# A binder for a HicB family protein: a loop on the strands, two helices on a helix

## The target and its site

The target is a HicB family protein from Frankiaceae, possibly one domain of a longer chain. HicB proteins are best known as the antitoxin half of bacterial HicA-HicB toxin-antitoxin systems.

Target sequence: MSASPGVAGTARLISMERAARLTAVVTHEGDWYVARALEVEVTSQGASVEESLANLREALELYFEDQPFPVTAADGPIVAPLDIRLSA

Starting binder, a 90-residue minibinder: SVSFKDVESALKEAIELLKLFPEFQEVASEVGEAIELINNGSNDIDLLISLTKKAVMLGMQQNRHSPEPAEIEKLLFEAIKGLRELKAQQ

Here is the predicted structure of the unmutated complex.
């Protein structure tokens, strides 16, 4: 069967059920990068941004092996910078 | 090929690093239990995996604000990978 909108949509839904989206925040802390997930309390670190995220991914995959993945709304967390004033 | 000795070696190195940080005492305790089971001749690989996974999860949650070096995580993941390879050989 050729790719119809319904078939393409179904394949995308199956892919999302096998691949899940979470949000990570990475901070540079000394000689290390610390990656923290926002949706669950899991943290990893590495010598680079890429390594910290790879380690976090591995940790998250391990974390969810024995737990159901939480149903998340289509609108995940929003990350925004804030400008504030500090007393001098 | 991986052996229980390779797994034990990674866990022993991890626990020595863990002991340098008082905040990881619970993690070290979990790792120590896994080491003791191996030393006592246990080949309950599922239990060993469960204990080592618990150690990883405890360390990651305890480290949210003050993470320890990634070497500990690397060693514990090495141990889990080794245990899973051993399980596949059963």

The site has two faces. One is a target helix running from about Glu51 to Asp66, with Ala59 and Leu62 as greasy ground and Glu58, Glu65 and Asp66 as acidic neighbours. The other is a pair of strands, around Trp32 to Val34 and Thr43 to Gly46, with Asp31 and Val42 close by. In the starting model, the binder's helices 3 and 4 lie mostly against the target helix, around Leu62.

Everything here, structures and binding effects alike, is computed, not measured. Each candidate is compared with the baseline, the best design so far by prediction.

## The loop and the start of helix 4

The first candidate carries P67A. Its affinity annotation, a prediction, shows no departure from the baseline, which stays as it is. Pro67 opens helix 4 of the binder and only grazes the target's Gln45; with Ala67 the model no longer settles on a clear placement. Both side chains are small and nonpolar, so there is probably little to lose here.

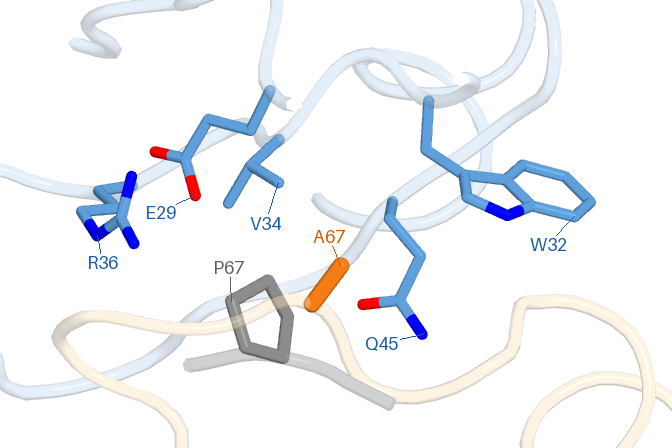
Close-up of P67A, with the old side chain in gray, the new one in orange and target residues, including Trp32, Val34 and Gln45, in blue. Only one of the repeated predictions is pictured each time, with dashes for its possible hydrogen bonds; the discussion ignores those that don't recur across predictions.

The next candidate pairs Q61V in helix 3 with E73R in helix 4. For this double mutant, target binding is predicted to be diminished, and the baseline stands. Gln61 makes slight contact with the target's Glu41, and Glu73 with its Ser44; neither replacement has a clearly modelled position. E73R reverses a charge and Q61V removes a polar group, and either change may contribute. The pair cannot be separated.

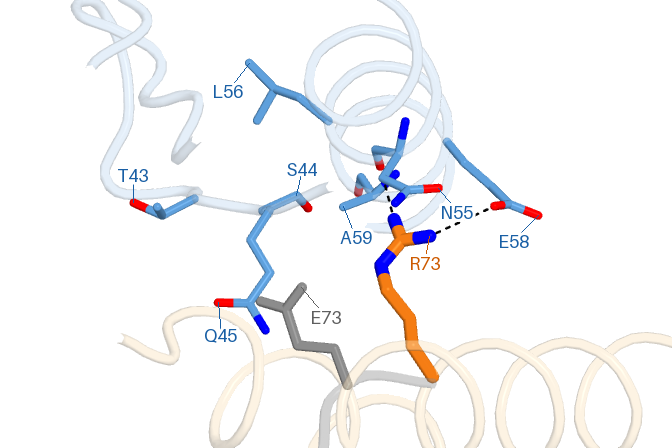
Close-up of E73R, with target residues including Ser44, Gln45, Asn55 and Glu58.

S66G, in the loop before helix 4, comes together with A70Q, one turn into that helix. The pair seems to enhance predicted affinity, and this candidate becomes the baseline. Ser66 has no steady contact, whereas the backbone of Gly66 hydrogen-bonds to the target's Gln45. Ala70 only skims Gln45, while Gln70 rests against both Trp32 and Gln45. A longer, polar side chain plausibly suits this edge of the strands, though the gain belongs to the pair.

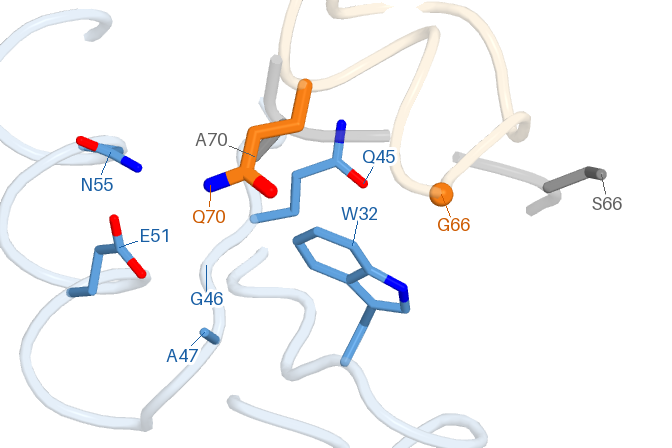
Close-up of A70Q and S66G, with target residues including Trp32, Gln45, Gly46 and Glu51.

N63S, in the loop, is then combined with Q70P in helix 4. Carrying both, the binder is predicted to bind worse than the baseline, which is kept. Asn63 gives up a hydrogen bond to the target's Arg36, and Ser63 finds no steady partner. Pro70 still touches Trp32 and Gln45 and adds Gly46, but the Gly66 backbone bond to Gln45 disappears, as does the contact between His65 and Val34. A new salt bridge from Lys81 to the target's Glu58 does not offset this in the prediction. The lost polar contacts are a likely reason, without showing which substitution matters more.

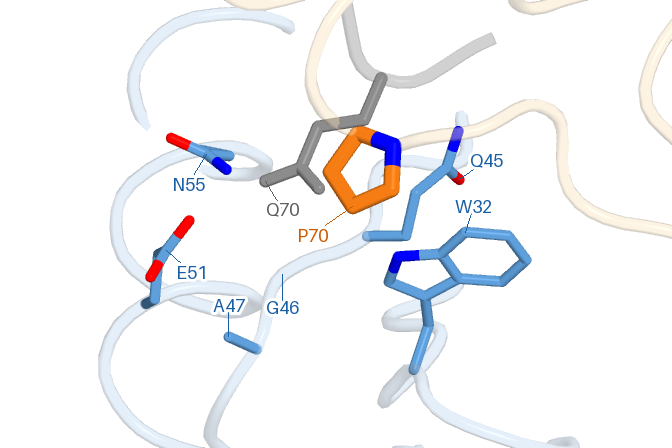
Close-up of Q70P, with target residues including Trp32, Gln45, Gly46 and Glu51.

## Helix 3 and the loop along the strand

M60T sits at the end of helix 3, beside the target strand. Its predicted affinity annotation is an improvement over the baseline, and Thr60 is carried forward. Met60 leans on the target's Ala59; Thr60 leans on Val42 instead. The backbone-to-backbone hydrogen bond with Thr43 is present in both. A smaller side chain may fit better beside the strand, but the contacts are close to an even trade and explain the gain only in part.

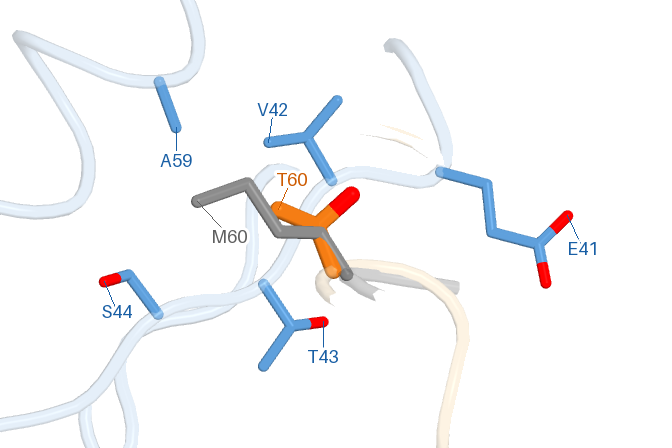
Close-up of M60T, with target residues including Val42, Thr43 and Ala59.

G66H and P67K change two neighbours where the loop meets helix 4. In this double mutant, target binding is predicted to be enhanced, and both substitutions enter the baseline. His66 keeps the backbone hydrogen bond to Gln45. Pro67 only rests on Trp32; Lys67 keeps that contact, adds a salt bridge with the target's Asp31, and gains a backbone hydrogen bond to Gln45. Nearby, Arg64 now reaches Val34 and Thr43, while His65 loses Val34 and Gln70 loses Trp32. The new pairing of opposite charges is a reasonable explanation, although the two substitutions are not tested apart.

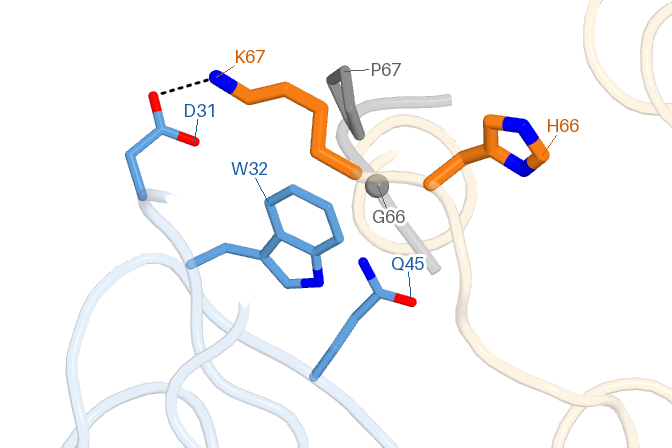
Close-up of P67K and G66H, with the target's Asp31, Trp32 and Gln45.

## Against the target helix and its acidic end

K53Y in helix 3 is paired with F77Y in helix 4, both facing the target helix. Together they seem to diminish predicted affinity by a large margin, and the baseline is unchanged. Lys53 lies along Leu62 and forms salt bridges with the target's Glu65 and Asp66; Phe77 covers Glu58 and Leu62. Neither tyrosine has a clearly modelled position. Tyr53 cannot supply the positive charge that faces two acids, which may be the larger loss, but the pair leaves this open.

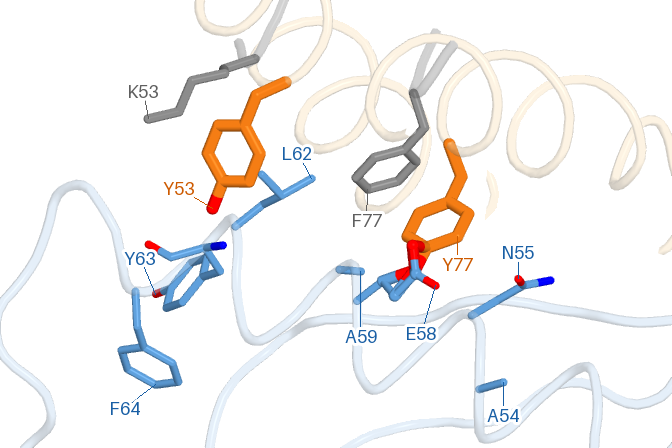
Close-up of K53Y and F77Y, with target residues including Glu58, Ala59, Leu62 and Tyr63.

P69T, near the start of helix 4, arrives with R84Y, near its far end. Carrying both, the binder is predicted to bind far worse than the baseline, which remains. Thr69 makes a firmer contact with Gln45 than Pro69 does. Tyr84 replaces Arg84's salt bridge to the target's Glu65 with a hydrogen bond. Gln70 regains Trp32 and Lys81 pairs with Glu58, yet Arg64 loses its hold on Val34 and Thr43. The missing charge at 84 may contribute, alongside the disturbed loop.

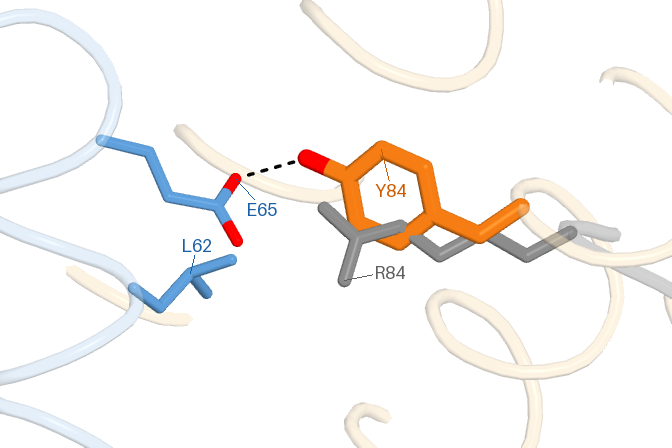
Close-up of R84Y, with the target's Leu62 and Glu65.

K74F and R84V both fall in helix 4. The predicted affinity annotation for the pair is a steep decline from the baseline, which is retained. Lys74 has no steady target contact to lose, whereas Arg84 has its salt bridge with Glu65. Neither new side chain settles in the model. Valine is uncharged and cannot answer Glu65, a plausible part of the effect; what Phe74 adds is unclear.

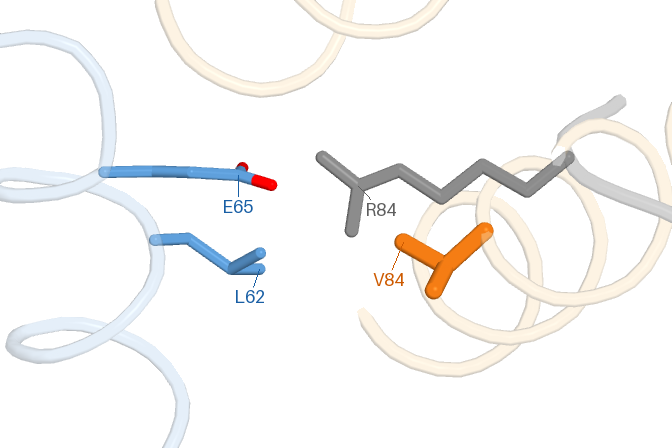
Close-up of R84V, with the target's Leu62 and Glu65.

R64D in the loop is tried with R84Y in helix 4. In this double mutant, target binding is predicted to be severely diminished, and the baseline holds. Arg64 touches Val34 and Thr43, and its side chain hydrogen-bonds to the backbone of Thr43 and to Gln45. Arg84 again provides the link to Glu65. Neither replacement has a dependable placement. Two positive charges are lost and one becomes negative, which probably weakens both ends of the interface, in shares that cannot be assigned.

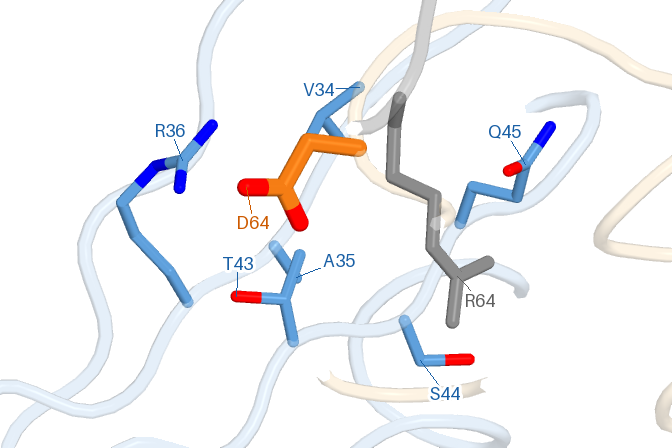
Close-up of R64D, with the variant laid onto the earlier design's pose and target residues including Val34, Thr43 and Gln45.

## The loop and helix 4 again

H65V changes the loop residue next to Arg64. Alone, it seems to diminish predicted affinity greatly, so His65 stays. His65 merely brushes the target's Trp32, and Val65 merely brushes Glu29. The larger change is next door, where Arg64 loses Val34, Thr43 and its hydrogen bond to Gln45, while Gln70 gains Trp32. The damage therefore seems to come through Arg64 more than through residue 65's own contacts.

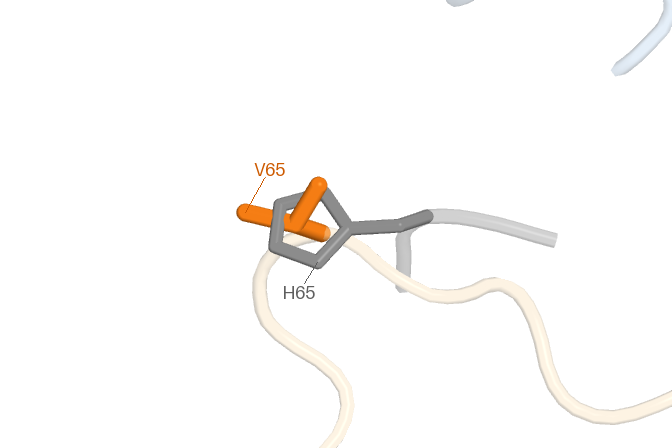
Close-up of H65V, with no target residue close enough to be drawn.

F77M sits in the middle of helix 4, over the target helix. Carrying it, the binder is predicted to bind about like the baseline, and Phe77 is kept. Phe77 covers Glu58 and Leu62; Met77 covers the same two and adds Ala59. Both side chains are large and greasy, which likely explains why the exchange is tolerated.

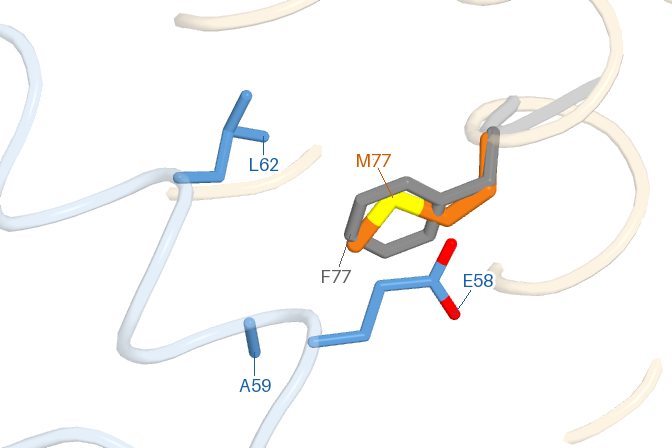
Close-up of F77M, with the target's Glu58, Ala59 and Leu62.

K67L and E73A both alter helix 4 where it faces the strands. Their joint affinity annotation is a large predicted decline from the baseline, which goes on unchanged. Lys67 gives up its salt bridge to Asp31, its contact with Trp32 and its backbone bond to Gln45; Leu67 rests on Val34 and Thr43 instead. Glu73 gives up a hydrogen bond to Ser44, which Ala73 cannot replace. Arg64 also loses Val34 and Thr43, though the backbone of Glu68 now bonds to Gln45. Trading charged and polar groups for greasy ones probably costs affinity here, with the shares unresolved.

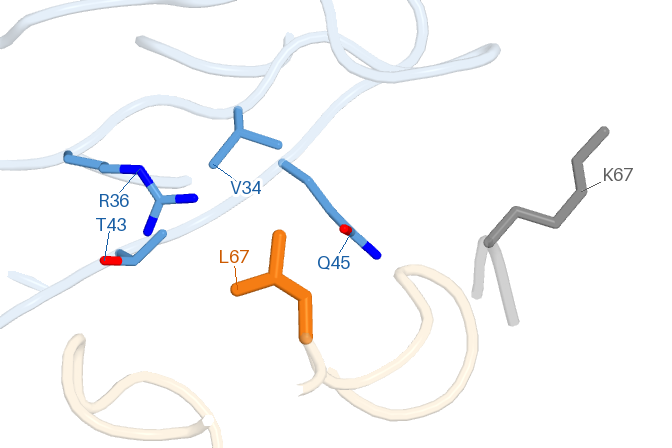
Close-up of K67L, with the old binder laid onto the new pose and target residues including Val34, Thr43 and Gln45.

H65Y and K67D return to the same stretch. In this double mutant, target binding is predicted to be strongly diminished, and neither substitution is kept. Tyr65 only skims Gln45. Asp67 stays against Trp32 and hydrogen-bonds to it, but the salt bridge to Asp31 is gone. Arg64 loses Val34 and its hydrogen bonds, while Gln70 picks up Trp32. Placing a negative charge near the target's Asp31 is likely unfavourable, but H65Y may share the blame.

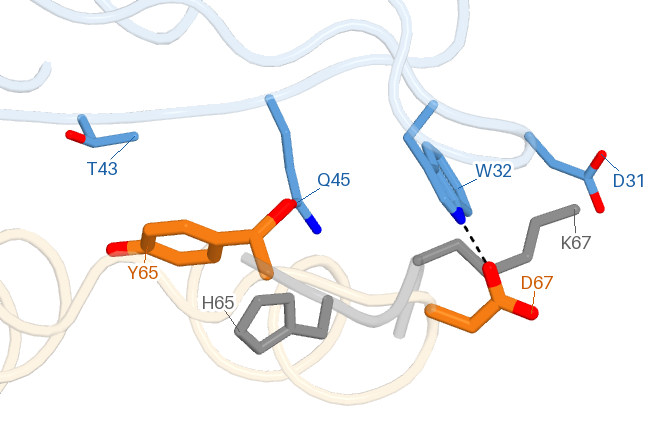
Close-up of K67D and H65Y, with the target's Asp31, Trp32, Thr43 and Gln45.

## Lys53, Arg64 and their surroundings

K53R, a single substitution in helix 3, exchanges one positive side chain for another. It seems to diminish predicted affinity by a wide margin, so Lys53 stays. Arg53 still lies on Leu62 and still pairs with Asp66, and its side chain adds a hydrogen bond to the backbone of Leu62, but the salt bridge to Glu65 is lost. Arginine's bulkier head may fit less well between the two acids. Even so, the contacts only partly account for so large a drop.

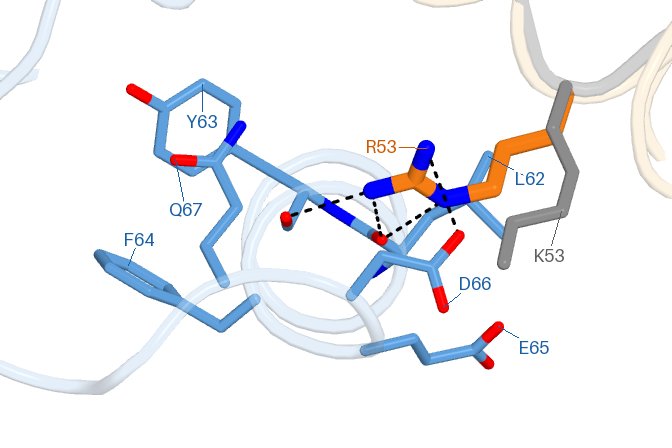
Close-up of K53R, with target residues including Leu62, Glu65 and Asp66.

R64S tests the loop arginine alone. Carrying it, the binder is predicted to bind far worse than the baseline, which is retained. Ser64 only grazes Gln45, losing the contacts with Val34 and Thr43 and both hydrogen bonds. The backbone bond from Lys67 to Gln45 goes too. Serine is probably too short to do arginine's work here.

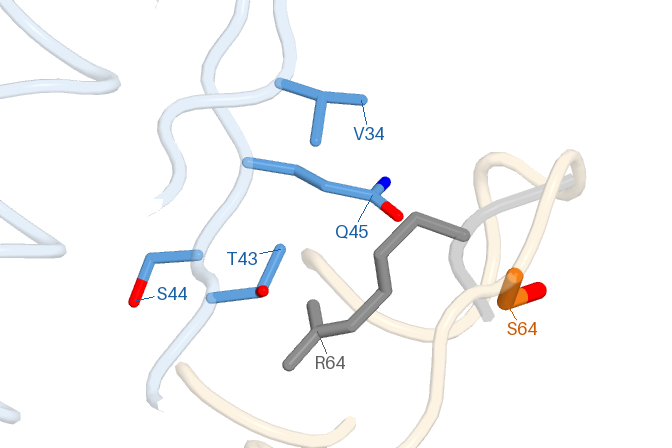
Close-up of R64S, with the target's Val34, Thr43, Ser44 and Gln45.

L18A lies in helix 1, away from the interface. Its predicted affinity annotation is an improvement over the baseline, and Ala18 is carried forward. Neither Leu18 nor Ala18 has a steady target contact, so the contacts do not explain this gain.

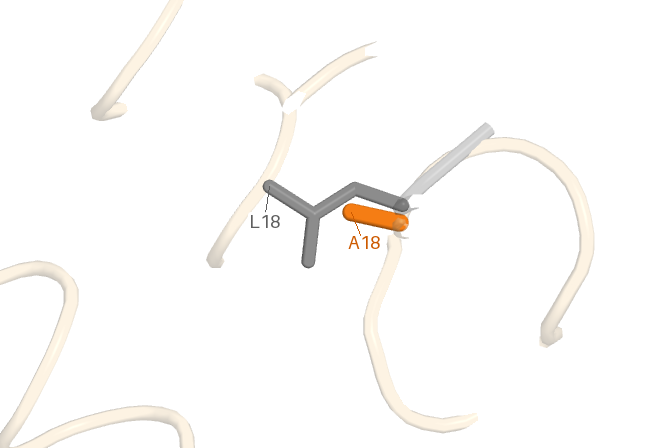
Close-up of L18A, with no target residue close enough to be drawn.

R64K keeps the positive charge in the loop. With this mutant, target binding is predicted to be diminished, plainly but less severely than with serine, and Arg64 remains. Lys64 still touches Val34, Thr43 and Gln45, but loses Ser44 and the side chain's hydrogen bonds to the Thr43 backbone and to Gln45. Phe77 gains Ala59. Charge and length alone therefore seem insufficient; arginine's greater capacity for hydrogen bonding probably matters.

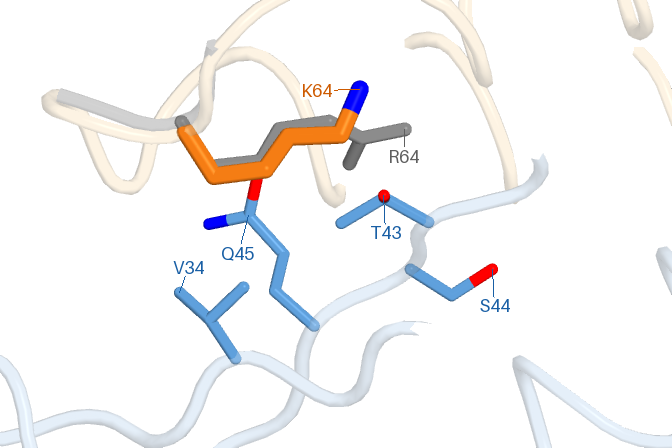
Close-up of R64K, with the target's Val34, Thr43, Ser44 and Gln45.

Q62Y changes a loop residue just after helix 3. It seems to diminish predicted affinity greatly, and the baseline stands. Gln62 makes only slight contact with Thr43, and Tyr62 makes none that is steady. Met57 and Phe77 both gain Ala59, but Thr60 loses its backbone bond with Thr43. The bulky ring may disturb the way this segment meets the strand.

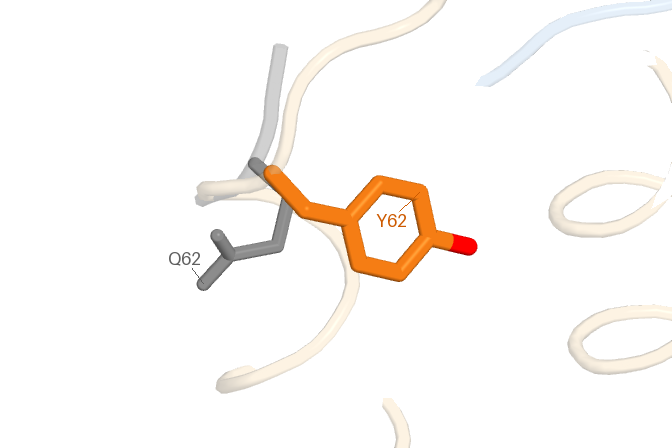
Close-up of Q62Y, with no target residue close enough to be drawn.

The overall best is therefore the candidate that introduced L18A, which also carries M60T, S66H, P67K and A70Q relative to the start. It is predicted to bind far better than the starting design, and its modelled interface is confident.

Final binder: SVSFKDVESALKEAIELAKLFPEFQEVASEVGEAIELINNGSNDIDLLISLTKKAVMLGTQQNRHHKEPQEIEKLLFEAIKGLRELKAQQ

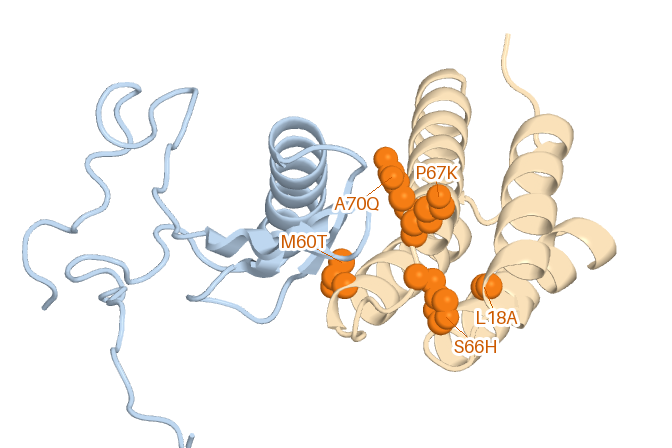
The whole final complex, with the target in pale blue, the binder in pale orange and the side chains that differ from the start as orange spheres.

## What this target wants from a binder

On the acidic end of the target helix, the predictions favor positive charge. Lys53 faces Glu65 and Asp66, and even arginine is predicted to be much poorer there. Arg84 faces Glu65; tyrosine and valine both accompany large predicted losses, though always alongside another substitution.

Around Leu62, they favor greasy side chains. Val56, Met57 and Ile80 cover it throughout but are never varied. Position 77 accepts phenylalanine or methionine about equally, while tyrosine there is seen only in a poor pair.

On the strands, Arg64 is the clearest requirement. Lysine is predicted to be worse and serine far worse, each tested alone, so the site appears to want arginine's hydrogen bonds as well as its reach. Lys67 suits Asp31 and Trp32; leucine and aspartate there accompany large predicted losses, but only in pairs. Thr60 is preferred to methionine beside Val42. His66 and Gln70 belong to improved pairs, so their separate worth is unknown. Glu73, which bonds to Ser44, is also best kept, with the same caution.

The predictions advise against disturbing the loop around Arg64: H65V and Q62Y each cost much, despite replacing residues with only faint contacts of their own. Ala18 is worth keeping on the strength of its predicted gain, but it offers no lesson about the interface.